# Fitting a helical minibinder to a Nitrosomonas NUDIX protein

An arginine stood out at the chosen site on a NUDIX domain-containing protein from Nitrosomonas, offering both a positive charge and a long hydrocarbon stem to a 74-residue minibinder. All structures and outcomes described here were computed, and none came from a binding experiment.

Target sequence: MAEHRATPGFSTALMPLVRWIMPSAYVLVRCFYAWLQPSRTMAMVAVWHKKRILLVSHSYKDGYSLPGGVMQRHETPEYGAVRELFEETGIKIEPATLRLADVSTRTSRYGKRTTYLFEVRLGDAPQIRVNGWEITTGSLIDARKACVLCQSADLCCYIEKSLAREKKGQVLRYNNQ

Starting binder: MSEAFRALRELSDRVAEVAERAGEGDEEVVEELREIRGQARDAFFELMDNVDEDDEDEIFRFASRLYRRILALL

That arginine, Arg144, shared a helix with Val148, which was followed by a loop (Cys150 to Ser152) and a helix carrying Glu160. Residues numbered above 74 are the target's, and the others are the binder's unless stated. Each variant was made from, and compared with, the best design so far, called the template.

## Around Arg144 and Val148

The first variant had arginine in place of Met48, a helix 2 residue that lay against Arg144. The swap was expected to hurt binding. No reliable pose emerged, and a positive charge may have been unwelcome so near Arg144 and Lys145.

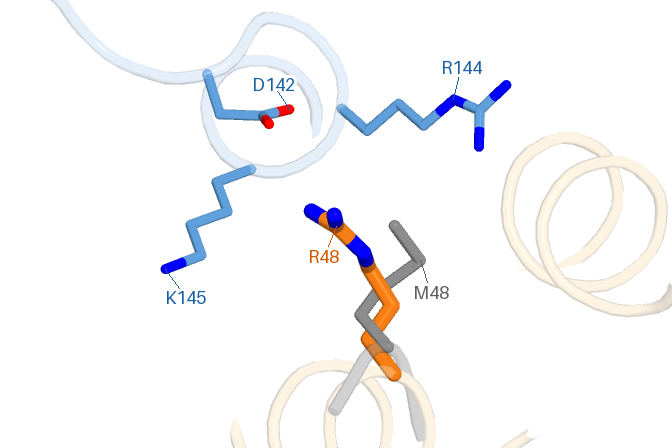
Arginine in place of Met48 near Asp142, Arg144 and Lys145, with the old side chain gray, the new one orange and target residues blue. Dashes in these pictures mark polar contacts in a single prediction; some don't hold up in repeat predictions, and the text doesn't count them.

Next came isoleucine in place of Met48, with phenylalanine in place of Tyr67. That helix 3 tyrosine touched Cys147 and Val148 and hydrogen-bonded to the backbone of Val148 and Cys150. Together the swaps were expected to hurt, and the complex could not be modelled with confidence. Phenylalanine lacks the bonding hydroxyl and isoleucine's early branching suits helices less well, so either could have been responsible.

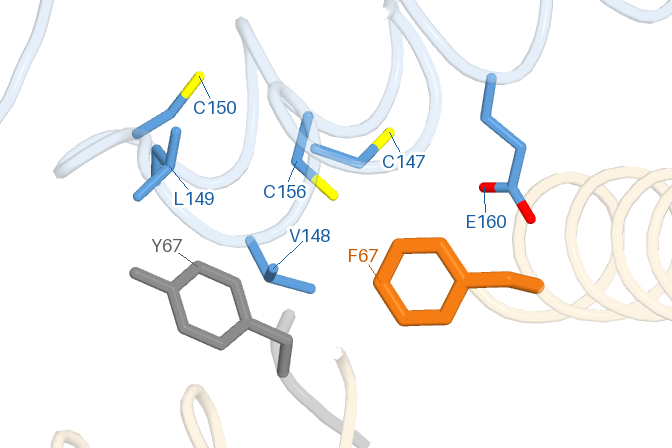
Phenylalanine in place of Tyr67, laid onto the earlier pose near Cys147, Val148 and Cys150.

Proline was tried in place of Arg41, which leaned on Val148 from helix 2 and hydrogen-bonded to its backbone. The prediction was that this would hurt, and the pose was uncertain. Proline cannot donate that bond and probably disturbed the helix too.

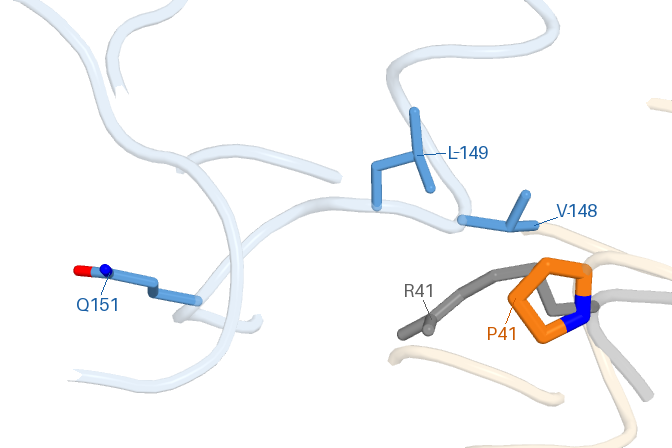
Proline in place of Arg41, near Val148, Leu149 and Gln151.

Another variant put proline in place of Tyr67, the ring that reached the backbone of Val148 and Cys150. It too was expected to hurt. With no dependable pose to inspect, lost hydrogen bonds and a strained helix 3 were both plausible causes.

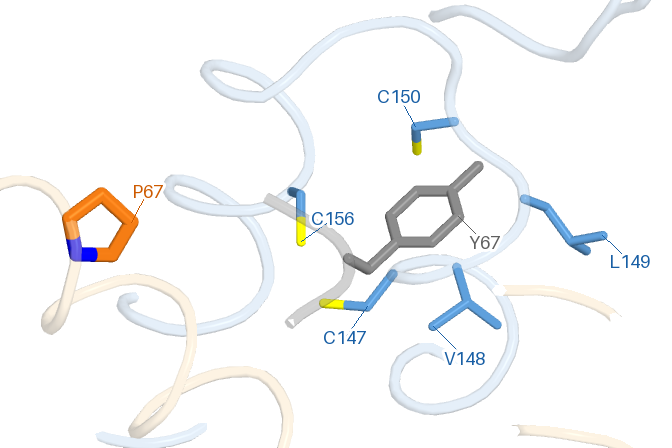
Proline in place of Tyr67, superimposed on the earlier pose beside Val148 and Cys150.

Valine in place of the same Tyr67 offered a small hydrophobic group to Cys147 and Val148. Binding was expected to suffer, and the placement was again unclear. The position seemed to need reach and a hydrogen-bond donor, which valine's side chain lacks.

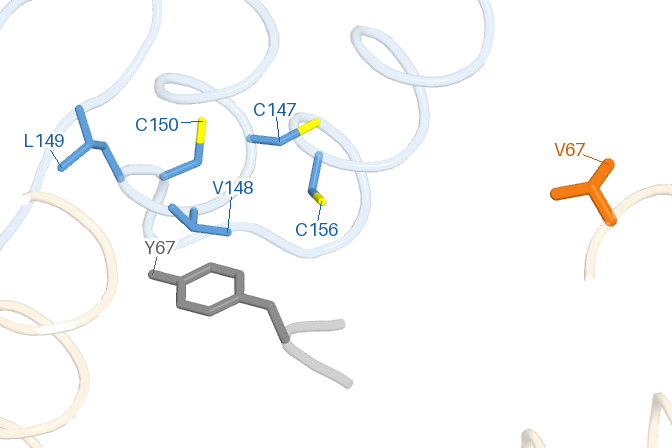
Valine in place of Tyr67, laid onto the earlier pose near Cys147, Val148 and Cys150.

## Along the helices and beside Glu160

One variant combined asparagine in place of Ser64, which hydrogen-bonded to Glu160, with alanine in place of Leu71, which covered Gln151, Ser152 and Ala153. This helix 3 pair was expected to hurt and gave no convincing complex. Asparagine may have crowded its spot, or alanine may have left the loop uncovered.

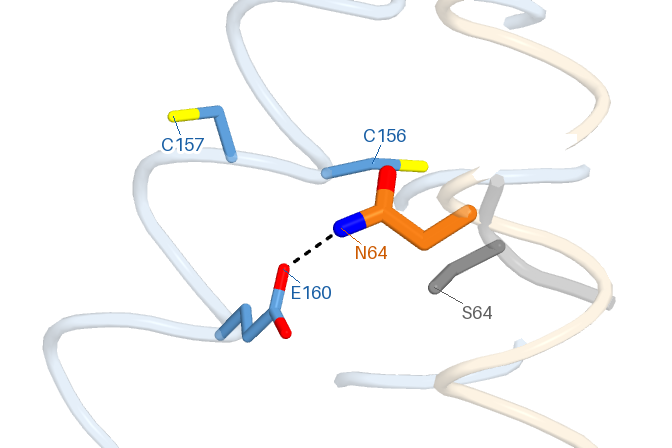
Asparagine in place of Ser64, near Cys156, Cys157 and Glu160.

Leucine in place of Phe44 came with tyrosine in place of Arg68. The phenylalanine had rested on Arg144 and Val148, while the arginine lay along Ala153 and Cys156 and formed a salt bridge with Glu160. The combination was expected to hurt, and no pose could be trusted. An aromatic face and a charge pair disappeared together, so their costs could not be separated.

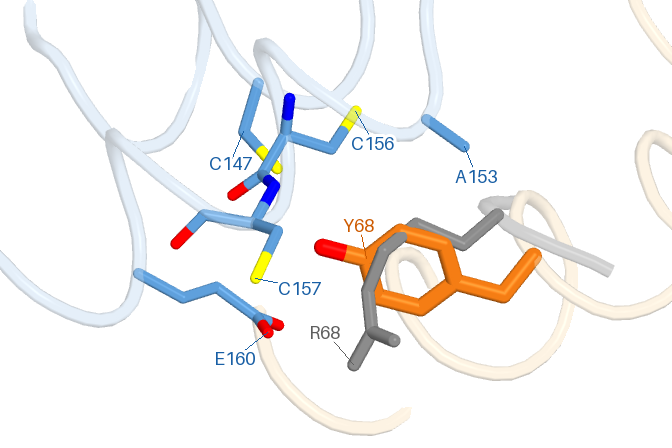
Tyrosine in place of Arg68, near Ala153, Cys156 and Glu160.

On helix 1, phenylalanine went in place of Ala4, which had no lasting contact with the target. The swap was expected to hurt, leaving the pose unresolved. The contacts did not explain why.

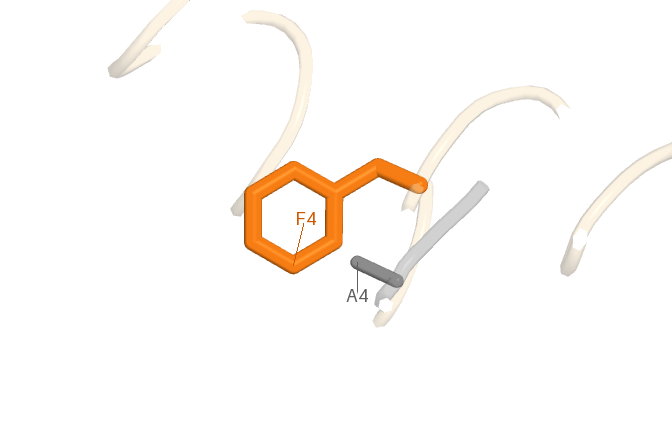
Phenylalanine in place of Ala4, with no target residue close enough to draw.

The next variant had tyrosine in place of Phe44, the ring on Arg144 and Val148, and alanine in place of Ser64, the partner of Glu160. These swaps were expected to help, and both entered the template. Tyr44 kept the packing and added a hydrogen bond to the backbone of Arg144. Ala64 only grazed Cys147, Cys156 and Glu160, and Tyr67 lost touch with Cys147. The new bond or alanine's preference for helices could have accounted for the gain.

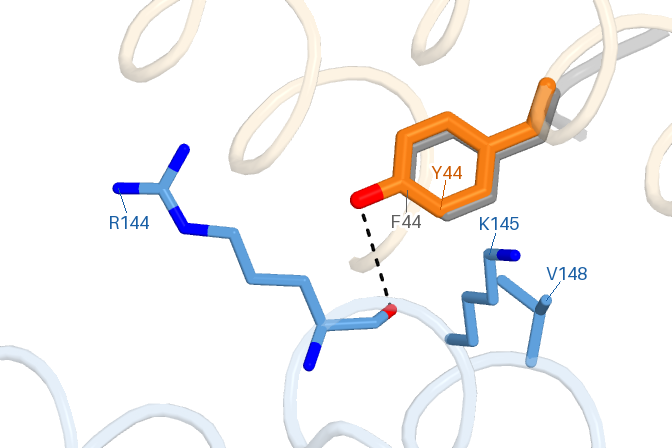
Tyrosine in place of Phe44, near Arg144, Lys145 and Val148.

## The loop backbone and the stem of Arg144

Histidine was then tried in place of Tyr67, which still touched Val148 and bonded to the backbone there and at Cys150. This swap was expected to help and was carried forward. His67 preserved those contacts, and Arg41 gained packing on Val148, although Glu56 lost its salt bridge with Arg144. Unlike proline, valine or phenylalanine, histidine has a side-chain donor, and its compact ring may have fitted better than tyrosine's.

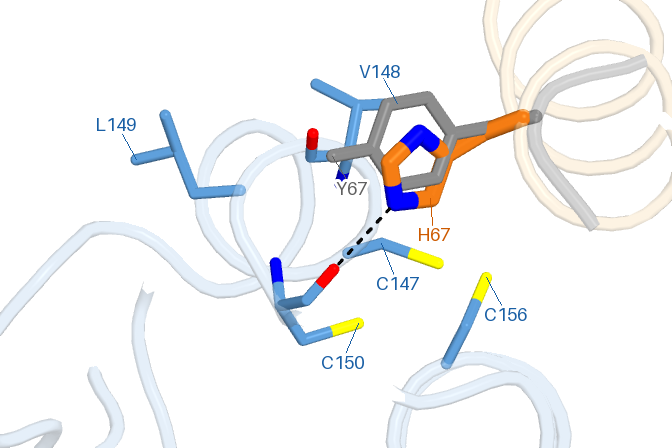
Histidine in place of Tyr67, near Val148, Cys150 and Cys156.

Lysine in place of Val30, a helix 2 residue with no steady target contact, accompanied leucine in place of Met48, which lay on Arg144. The pair was expected to help, so the template took both. Leu48 touched Arg144 and Lys145, while Lys30 stayed clear of the interface. Glu56 regained its salt bridge with Arg144 as Asp57 lost its own. Leucine, uncharged and more comfortable in a helix than isoleucine, plausibly suited the stems of those basic residues, but neither swap was tested alone.

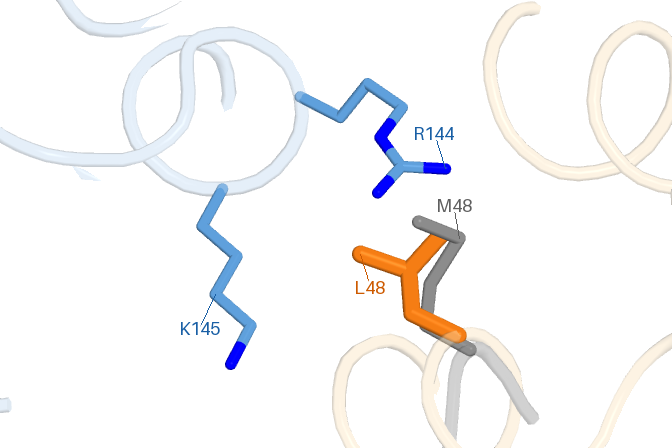
Leucine in place of Met48, beside Arg144 and Lys145.

Aspartate was then put in place of both Tyr44 and Phe60. The tyrosine engaged Arg144 and Val148, and the phenylalanine, on helix 3, spanned Arg144, Cys147, Glu160 and Leu163. This variant was expected to hurt badly, and no credible pose remained. Short acidic side chains probably could not replace the rings' packing, even beside an arginine, and Asp60 may have repelled Glu160.

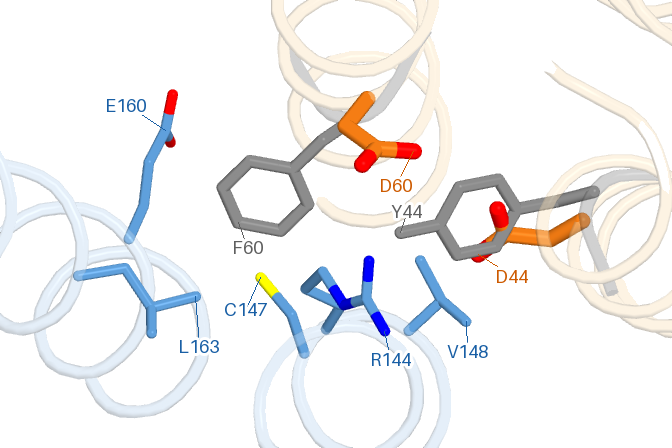
Aspartates in place of Phe60 and Tyr44, laid onto the earlier pose near Arg144, Val148, Glu160 and Leu163.

Isoleucine in place of Phe60 set a smaller hydrophobic group against that same patch. The swap was expected to help and joined the template. Yet Ile60 touched only Arg144, and Leu48 lost contact with Lys145. The contacts did not account for the gain, though less bulk may have let the helix settle better.

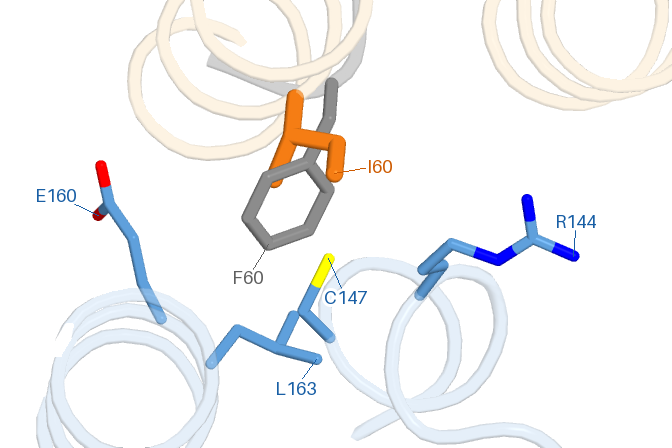
Isoleucine in place of Phe60, near Arg144, Cys147, Glu160 and Leu163.

A further variant had phenylalanine back in place of Ile60, on Arg144, and asparagine in place of His67, which touched Val148 and Cys156 and bonded to the backbone of Val148 and Cys150. It was expected to hurt considerably.

Phe60 recovered its broad contacts. Asn67 still touched Val148 but bonded to the backbone of Cys147 instead. Arg41 lost its hold on Val148, and Arg68 left Ala153. Fresh contacts from Arg37 to the Cys150 backbone, Leu48 to Lys145 and Leu71 to Ala153 did not compensate. Asparagine may have been too short to stand in for the ring, although undoing the isoleucine swap probably contributed.

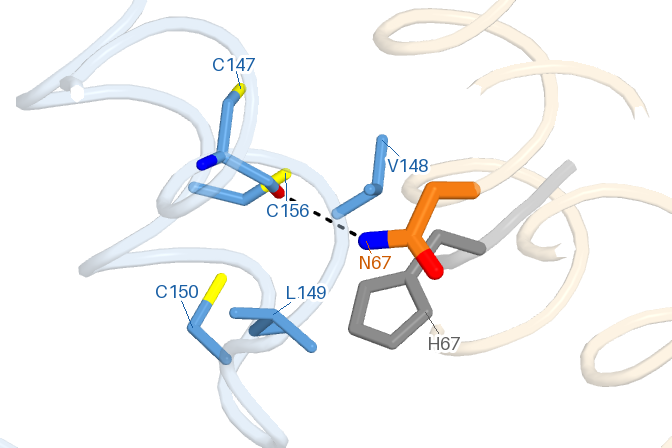
Asparagine in place of His67, near Cys147, Val148 and Cys150.

## The edges of the interface

Alanine in place of Leu48, which rested on Arg144, was paired with valine in place of Leu71, which covered Gln151 and Ser152. The expected harm to binding was large. Ala48 made no steady contact, and Val71 reached only Ser152. Both side chains were probably too short, though their shares of the loss were unknown.

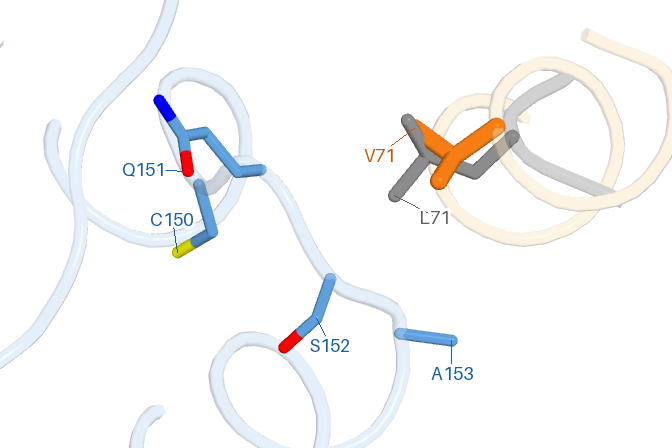
Valine in place of Leu71, near Gln151, Ser152 and Ala153.

On helix 3, aspartate went in place of Glu56, the salt-bridge partner of Arg144, and leucine in place of Ile59, which had no persistent target contact. These swaps were expected to make little difference, and the template stood. Asp56 paired with both Arg144 and Lys167, while Leu59 remained uninvolved. Glu53 gained a salt bridge with the target's Lys51, and Asp57 stopped packing on Lys167. This charged rim appeared to accept more than one arrangement.

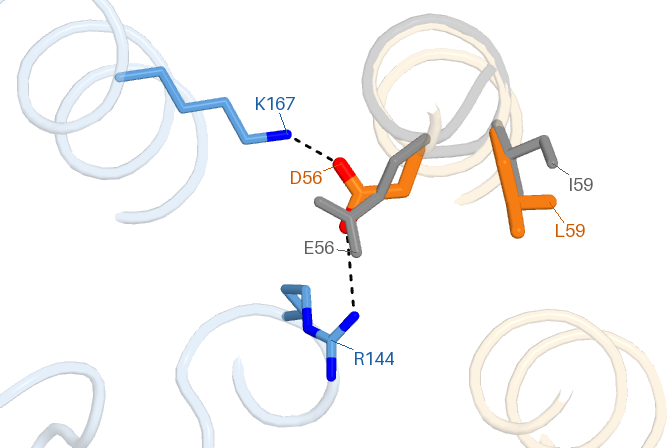
Aspartate in place of Glu56 and leucine in place of Ile59, with Arg144 and Lys167.

## What the target wanted

The best design carried Lys30, Tyr44, Leu48, Ile60, Ala64 and His67. It was predicted to bind far better than the starting binder, with a confidently modelled interface.

Final binder: MSEAFRALRELSDRVAEVAERAGEGDEEVKEELREIRGQARDAYFELLDNVDEDDEDEIIRFAARLHRRILALL

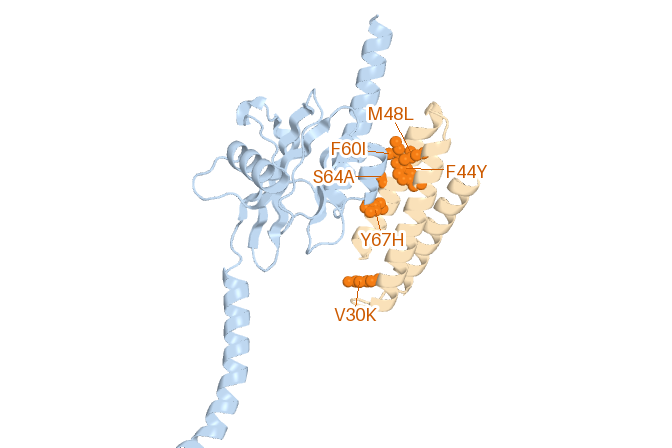
The final complex, with the target pale blue, the binder pale orange and side chains that differ from the start as orange spheres.

The predictions favored hydrophobic packing around Arg144 and Val148, from Tyr44, Leu48, Ile60 and the unaltered Phe45, which covered Lys145, Val148 and Leu149. They also favored side chains able to hydrogen-bond to the target's backbone: Arg41 to Val148, Tyr44 to Arg144, and His67 to Val148 and Cys150. A small residue sufficed at position 64, and the favored designs kept leucine at 71 against the loop.

Complementary charges lined the rim, with Arg37 facing the target's Asp62, Arg68 facing Glu160, and acidic residues at 56 and 57 facing Arg144 and Lys167. The predictions argued against proline at 41 or 67, valine at 67, arginine at 48 and phenylalanine at 4. On evidence from paired swaps only, they also discouraged acids at 44 and 60, asparagine or phenylalanine at 67, and shorter side chains at 48 and 71.